Side-chain swaps in a minibinder against a lipocalin-like domain

A phenylalanine on one of the target's strands is the most distinctive residue of this site, an aromatic ring among threonines, asparagines and a few charged groups. The target is a lipocalin-like domain-containing protein from Flavobacteriaceae, and the binder is a helical miniprotein of 94 residues. All structures and outcomes here come from model predictions, and none has been measured in an experiment.

Target sequence: MKKLFLTSICILSLAACGSLDTKSQSGLKGDWIITKVSYPGSEYIKVTSFDMADSKCLEGSSWKFIPNNNKGTLSIAKTGCPSFSSPIVWTVTKEGNFTLKITEGEKAKRVTHGYFLKMRNQSESSFQLIDNVEVGGKNVEVVYQFQKI

Starting binder: QEKERARRYIKQFLQQLNEFIEEIKNKELSDEQAINYFEFIMDILRDIKRDPELQSVMNEEEKREIEEAIKELYKLLSKRSPELKKEVERIISQ

Modelled complex:
């Protein structure tokens, strides 16, 4: 009982998590869907997102962000695409630098890299994540449009 | 291609480190936010240290820059409170 109470006290000193007040992090709290994946100026490219699926497979994917501990989940269930779900870990700075790690369950089966994205156009109900990738020696923006559910 | 992606990853990580330091200096992060970010940064650094491709693309200047950034983060966070110092030391020792 004292261990649980001491753990709760330590968690409460760190666990003002749900009360952290940055616009970028706190504004992402909740459930979101990617409504569109686009490639401004490069509409005919084929891009694999996050080493897991064709980027168009992320349209309709469900995302949950939990700012109090920087965790969440992602789920892909689009017809014609691989079915996939994973816990995520993420951060975002006030300059809009968003970092994502997809952990594939409780333990990584292999070393996985984080993904560095830009967040833009954040509002109460929407935002964009932008990945700059190189395809055939050309830099391409992949834009993920998020909408709050 | 793979080498260019790995180099971009290292540059973006360094950018994130620098922005995190500035947010701490400007007192834009609470203790809780700061420790969560620090833990995430250290987890990414651990991934970098384990990955031969990422190690192979880092030059000595980048390695030094990372080391100096972590030292500065330790100093800035440790000064905030004894509780935060304990958490930072726990995370570093993982």
């Amino acid at each position: 009982m004292k261990k649980l109470f001491l753990t709760s006290i330590c968690i409460l000193s760190l666990a003002a998590c749900g009360s952290l007040d940055t616009k970028s992090q706190s504004g992402l709290k909740g459930d979101w869907i990617i409504t569109k994946v686009s490639y401004p100026g490069s509409e005919y490219i084929k891009v694999t997102s996050f080493d897991m699926a064709d980027s168009k497979c992320l349209e309709g994917s469900s995302w949950k962000f939990i700012p109090n501990n920087n965790k969440g989940t992602l789920s892909i269930a689009k017809t014609g695409c691989p079915s996939f779900s994973s816990p995520i870990v993420w951060t975002v700075t006030k300059e809009g630098n968003f970092t994502l790690k997809i952990t594939e369950g409780e333990k990584a089966k292999r070393v996985t890299h984080g993904y560095f994205l830009k967040m833009r156009n954040q509002s109460e109900s929407s935002f964009q994540l932008i990945d700059n990738v190189e395809v055939g020696g050309k830099n391409v923006e992949v834009v993920y449009q998020f909408q709050k559910i | 291609q793979e080498k260019e992606r790995a180099r971009r990853y290292i540059k973006q990580f360094l950018q994130q480190l620098n922005e995190f330091i500035e947010e701490i200096k400007n007192k834009e992060l609470s203790d809780e936010q700061a420790i969560n970010y620090f833990e995430f940064i250290m987890d990414i650094l651990r991934d970098i240290k384990r990955d031969p491709e990422l190690q192979s693309v880092m030059n000595e200047e980048e390695k030094r820059e990372i080391e100096e950034a972590i030292k500065e983060l330790y100093k800035l966070l440790s000064k905030r409170s004894p509780e935060l110092k304990k958490e930072v030391e726990r995370i570093i020792s993982q």

That ring is the target's Phe116, and the binder's first helix lies against it. The second helix runs past the target's Val89, Thr91 and Lys101. Each step makes one swap in the reference, meaning the best design so far, and is judged against it.

Step one is Tyr9His, in the first helix. The binder's Tyr9 rests against the target's His113, Gly114 and Phe116 and hydrogen bonds to the Gly114 backbone. The variant is predicted to bind more weakly, and the model cannot place it reliably. Histidine is shorter and has no hydroxyl, so it probably cannot reach that backbone while covering the same surface.

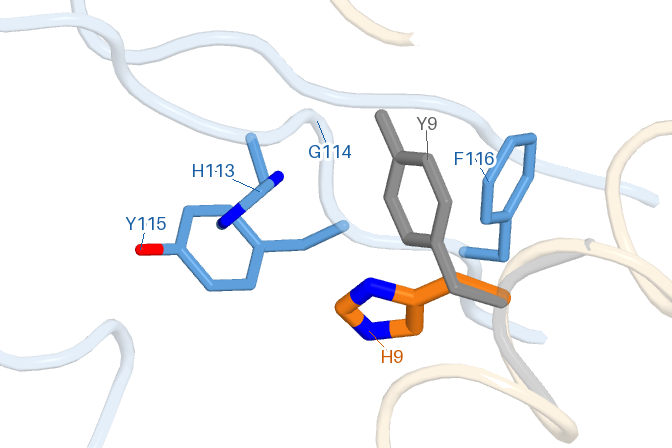
Tyr9His overlaid on the reference pose, with the old side chain gray, the new one orange and the target's His113, Gly114, Tyr115 and Phe116 blue. Only one of the repeated predictions is pictured each time, with dashes for its possible hydrogen bonds; a bond that most other predictions lack is treated as absent in the text.

Glu19Lys reverses a charge further along that helix. The binder's glutamate hydrogen bonds to the target's Thr93 and Asn97, but also sits against the like-charged Glu95. The modelled interface deteriorates, leaving no dependable pose. Lysine might complement Glu95, but it cannot accept hydrogen bonds, and those seem to matter more than relieving the repulsion.

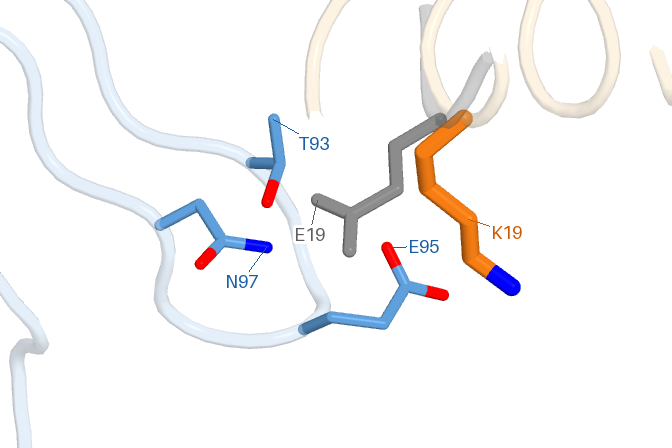
Tyr9's helix neighbour Glu19Lys overlaid on the reference pose, with the target's Thr93, Glu95 and Asn97.

In the second helix, Tyr37Arg replaces a ring that touches the target's Gln25 and Thr91 and hydrogen bonds to Gln25 and the Val92 backbone. Predicted binding is about the same. Arginine keeps the Thr91 contact and the backbone bond, though it lets go of Gln25. Elsewhere, the binder's Gln16 trades its bond to Thr91 for contact with Phe116, and its Glu23 loses a bond to the target's Lys94 backbone. A long hydrogen bond donor appears sufficient here, but with no gain the reference keeps tyrosine.

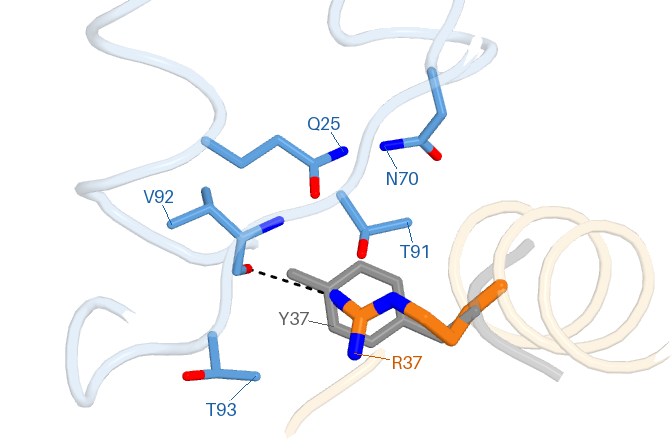
Tyr37Arg with the target's Gln25, Asn70, Thr91, Val92 and Thr93.

Gln12Tyr puts an aromatic ring where the binder's glutamine leans on the target's Phe116. This design is predicted to bind worse, and its placement is uncertain. Pairing two rings sounds attractive, but the space beside Phe116 may suit only a slimmer, more flexible side chain.

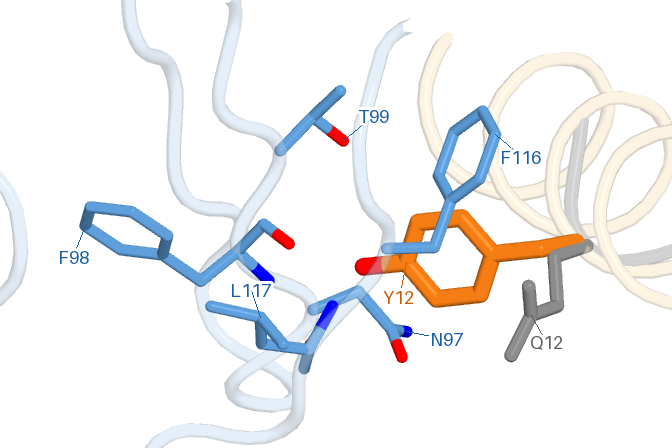
Gln12Tyr overlaid on the reference pose, with target residues including Asn97, Thr99 and Phe116.

Glu32Gly removes a side chain in the second helix that only grazes the target's Asn68. Weaker binding is predicted, with no well-defined complex. So faint a contact does not explain the result. The lost charge could matter, as could glycine's tendency to loosen a helix.

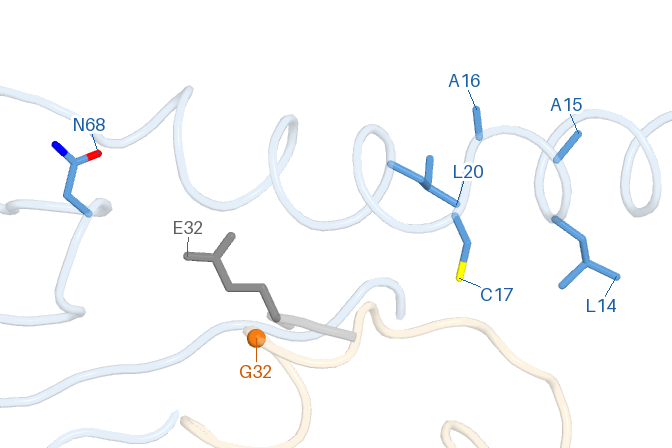
Glu32Gly with target residues including Cys17, Leu20 and Asn68.

The binder's Glu23 lies against the target's Thr93 and Lys94 and hydrogen bonds to the Lys94 backbone, close to the like-charged Glu95. With Glu23Tyr, the modelled interface deteriorates and the binder has no convincing position. Tyrosine removes the repulsion, but its bulky ring may fit this polar loop poorly, and it offers no charge to complement Lys94.

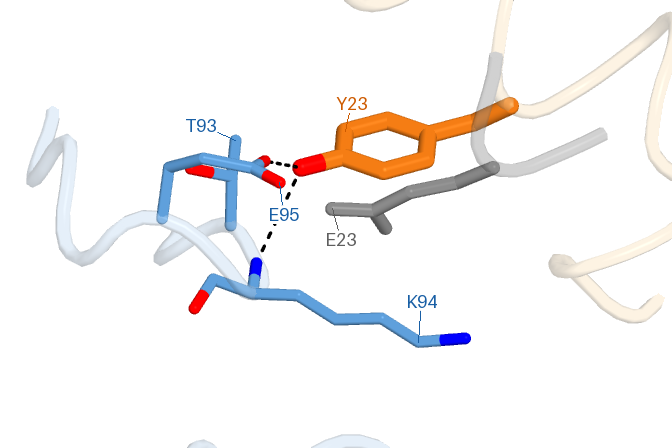
Glu23Tyr with the target's Thr93, Lys94 and Glu95.

Gln33His alters a binder residue that just brushes the target's Gln25. The model expects it to bind more weakly and gives no trustworthy arrangement. The contacts say little about why, although a short, rigid ring has fewer ways to meet a polar partner than glutamine does.

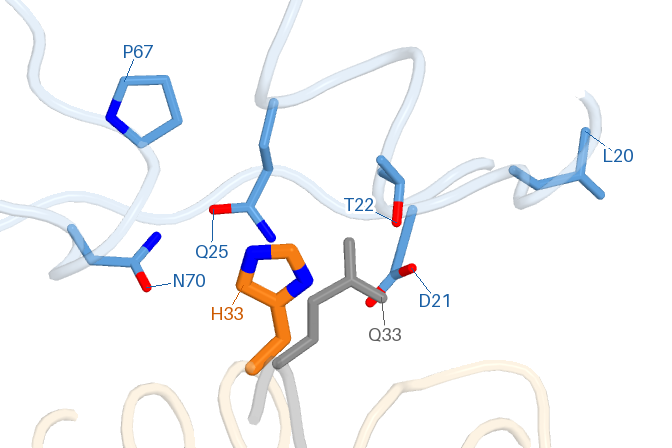
Gln33His with target residues including Gln25, Pro67 and Asn70.

Glu32Met returns to the binder glutamate at the fringe of the target's Asn68, this time with a long, uncharged side chain. It is predicted to bind worse, again without a reliable pose. Methionine is comfortable in helices, so loosening cannot readily explain both swaps here. Both remove the carboxylate, which suggests a role for the charge that the contacts do not reveal.

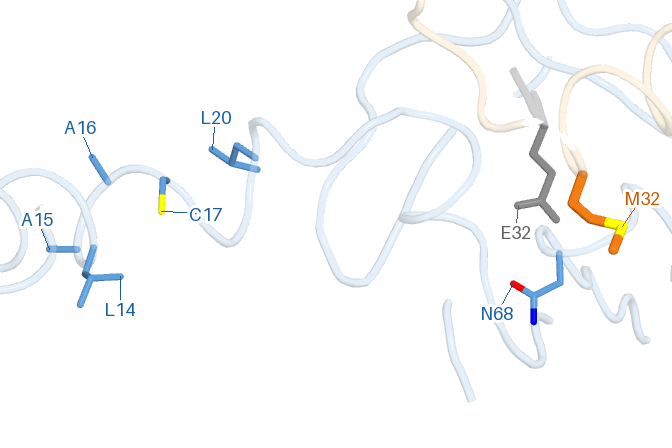
Glu32Met with target residues including Cys17, Leu20 and Asn68.

Ile41Tyr changes a residue of the binder's second helix that has no lasting contact with the target. The variant is predicted to bind more tightly and becomes the reference. The new tyrosine hydrogen bonds to the target's Thr91, while the binder's Gln16 gives up its own bond there and settles against Phe116. The binder's Gln33 also gains a bond to the target's Gln25, and Tyr9 loses touch with His113. The likely benefit is reach, since tyrosine carries a hydroxyl across a gap that isoleucine could not span.

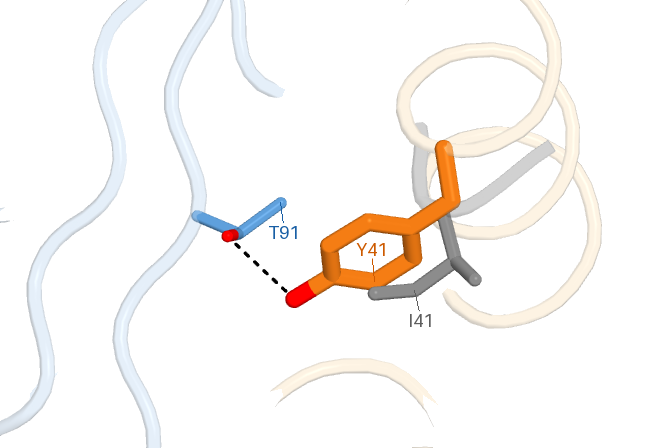
Ile41Tyr with the target's Thr91.

On this background comes Glu19Pro, at the binder glutamate that still hydrogen bonds to the target's Thr93 and Asn97 near Glu95. Predicted binding weakens, and the docking is left unresolved. Like lysine, proline cannot reproduce the carboxylate's bonds, which is plausibly the shared cause. It may also distort the helix.

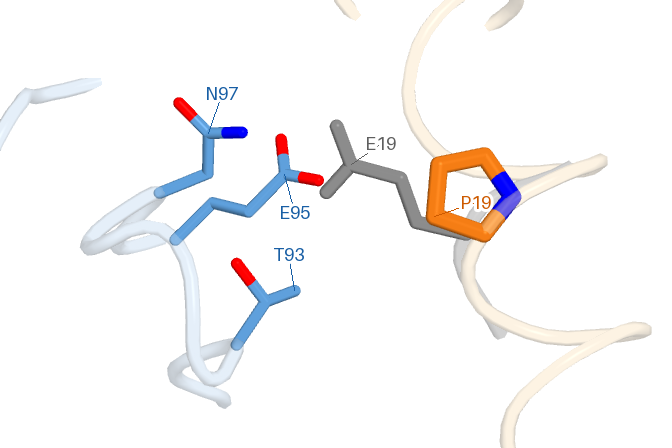
Glu19Pro overlaid on the reference pose, with the target's Thr93, Glu95 and Asn97.

Asp51Phe sits in the loop after the binder's second helix. In the current reference the aspartate touches the target's Val111, whereas in the starting design it hydrogen bonded to His113. The modelled interface deteriorates sharply, and no credible pose remains. A large nonpolar ring may crowd this target loop, and aspartate may also help shape the binder's own turn.

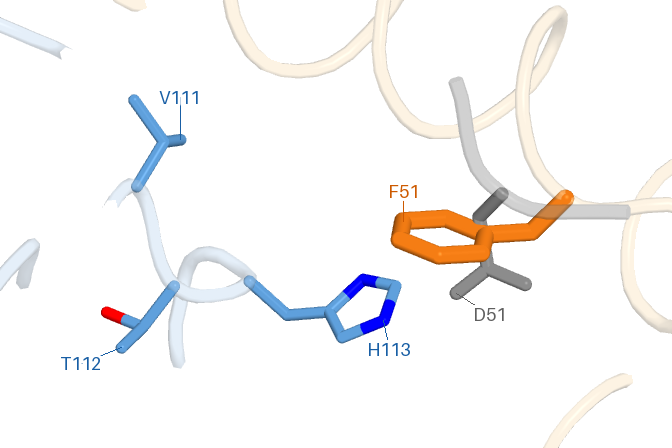
Asp51Phe with the target's Val111, Thr112 and His113.

Tyr9Phe deletes only a hydroxyl. The binder's tyrosine now contacts the target's Thr112, Gly114 and Phe116 and retains its bond to the Gly114 backbone. The variant is predicted to bind far more weakly, and the model cannot settle on a complex. Because the ring is retained, this points to the hydroxyl as an anchor, in agreement with the histidine result.

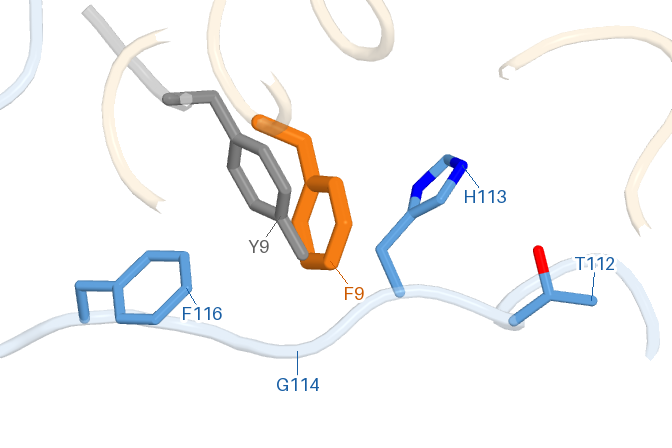
Tyr9Phe with the target's Thr112, His113, Gly114 and Phe116.

Next door, the binder's Arg8 forms a salt bridge with the target's Glu134, and Arg8Glu reverses its charge. Much worse binding is predicted, with the placement in doubt. The swap presumably turns attraction into repulsion, made worse by the binder's Glu4, which already lay near Glu134 in the starting design.

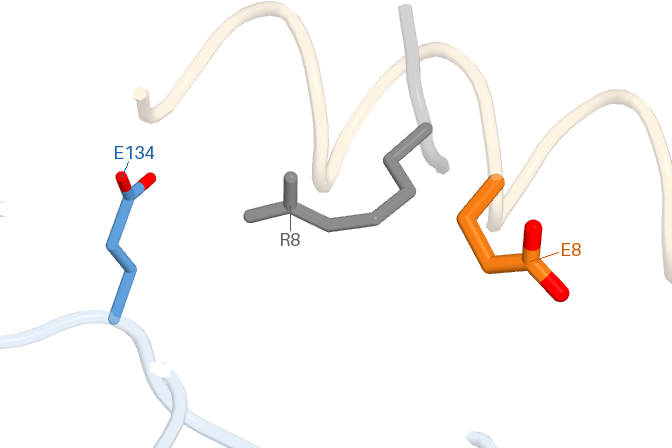
Arg8Glu with the target's Glu134.

Gln12Trp brings the largest aromatic side chain to the binder position that rests on the target's Phe116. This one is predicted to bind more weakly and has no secure pose. Tyrosine and tryptophan now agree, which supports the idea that there is too little room here for a big, rigid ring.

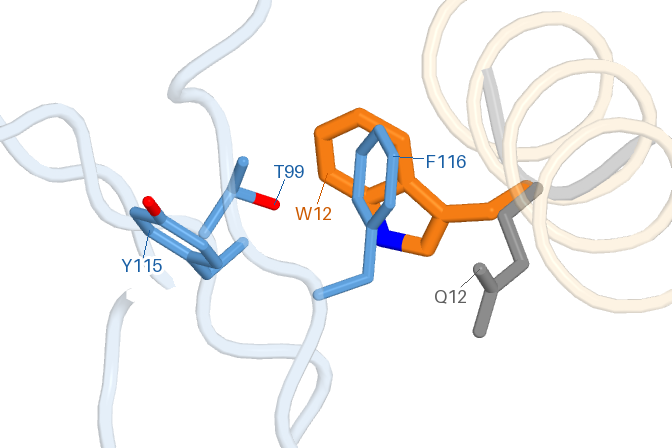
Gln12Trp overlaid on the reference pose, with the target's Thr99, Tyr115 and Phe116.

Ile44Leu moves a branch point in a second-helix side chain that only skims the target's Thr99 and Lys101. The modelled interface improves, and the swap joins Tyr41 in the reference. Leucine reaches the target's Phe116, while the binder's Tyr9 regains His113 and its Phe40 adds contact with the target's Trp90. Branching further from the backbone probably puts leucine's methyl groups within range of the Phe116 ring, and leucine also suits a helix better.

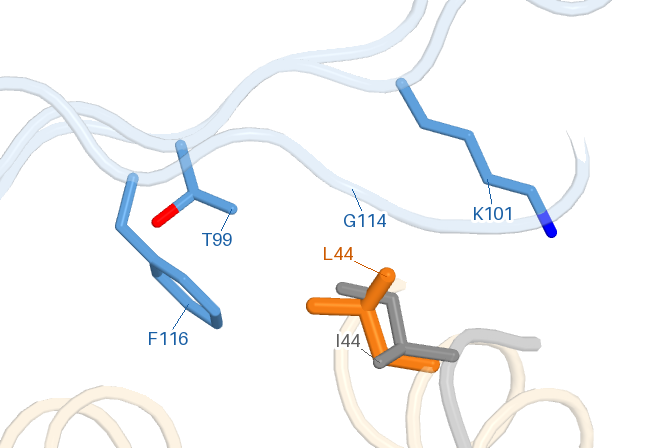
Ile44Leu with the target's Thr99, Lys101, Gly114 and Phe116.

Phe40Ile shrinks a binder side chain that spreads over the target's Val89, Trp90, Thr91 and Thr99. The design is predicted to bind much more tightly, and the swap is kept. Isoleucine touches only Val89 and Thr91, but other binder residues add contacts: Glu19 with the target's Asn97, Tyr37 with Val92, and Tyr41 with Thr91. The bond from the binder's Gln33 to Gln25 disappears. The ring may have been propping the surfaces apart, so that a compact side chain lets its neighbours sit closer.

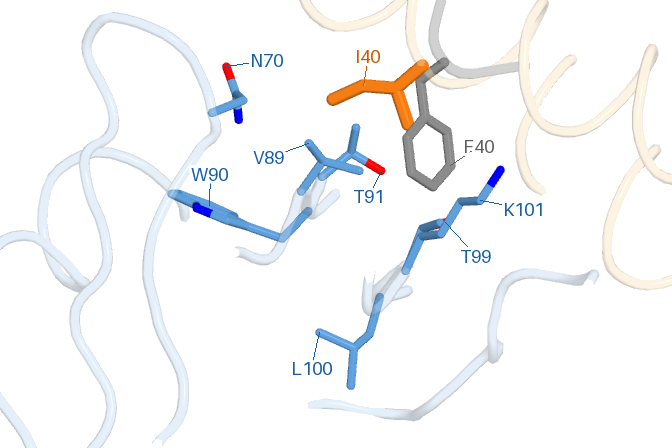
Phe40Ile with target residues including Val89, Trp90, Thr91 and Thr99.

The best design overall combines Ile41Tyr, Ile44Leu and Phe40Ile, all in the second helix. It is predicted to bind far better than the starting design, and its interface is modelled with confidence.

Final binder: QEKERARRYIKQFLQQLNEFIEEIKNKELSDEQAINYFEIYMDLLRDIKRDPELQSVMNEEEKREIEEAIKELYKLLSKRSPELKKEVERIISQ

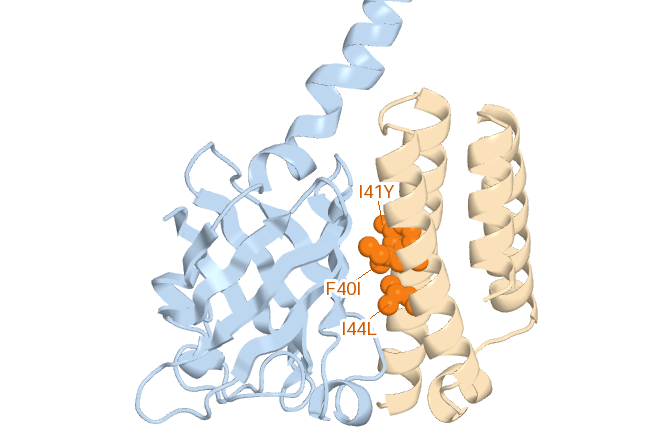
The whole final complex, with the target pale blue, the binder pale orange and the side chains that differ from the start as orange spheres.

Against this target, the predictions favor a snug nonpolar centre held by well-placed hydrogen bonds. The target's Phe116 is covered by the binder's Tyr9, Gln12, Phe13, Gln16 and Leu44. Position 9 calls for tyrosine, whose hydroxyl appears to secure the Gly114 backbone, and position 12 does better with glutamine than with a large ring. Around the target's Val89 and Thr91, the preference is for a compact hydrophobic residue at binder position 40 and a long hydrogen-bonding one at 41. Position 37 accepts tyrosine or arginine, each bonding to the Val92 backbone.

At the rim, the predictions favor keeping the binder's Glu19 for the target's Thr93 and Asn97, Glu23 beside Lys94, and Arg8 near Glu134. The final model also has salt bridges from the binder's Asp43 and Asp47 to the target's Lys101, and from Glu28 to Lys94, though no step tests them. The swaps to avoid are bulky aromatics at binder positions 12, 23 and 51, charge reversals at 8 and 19, and proline at 19. Even lightly engaged residues deserve care, since every swap tried at the binder's Glu32 and Gln33 is predicted to weaken binding.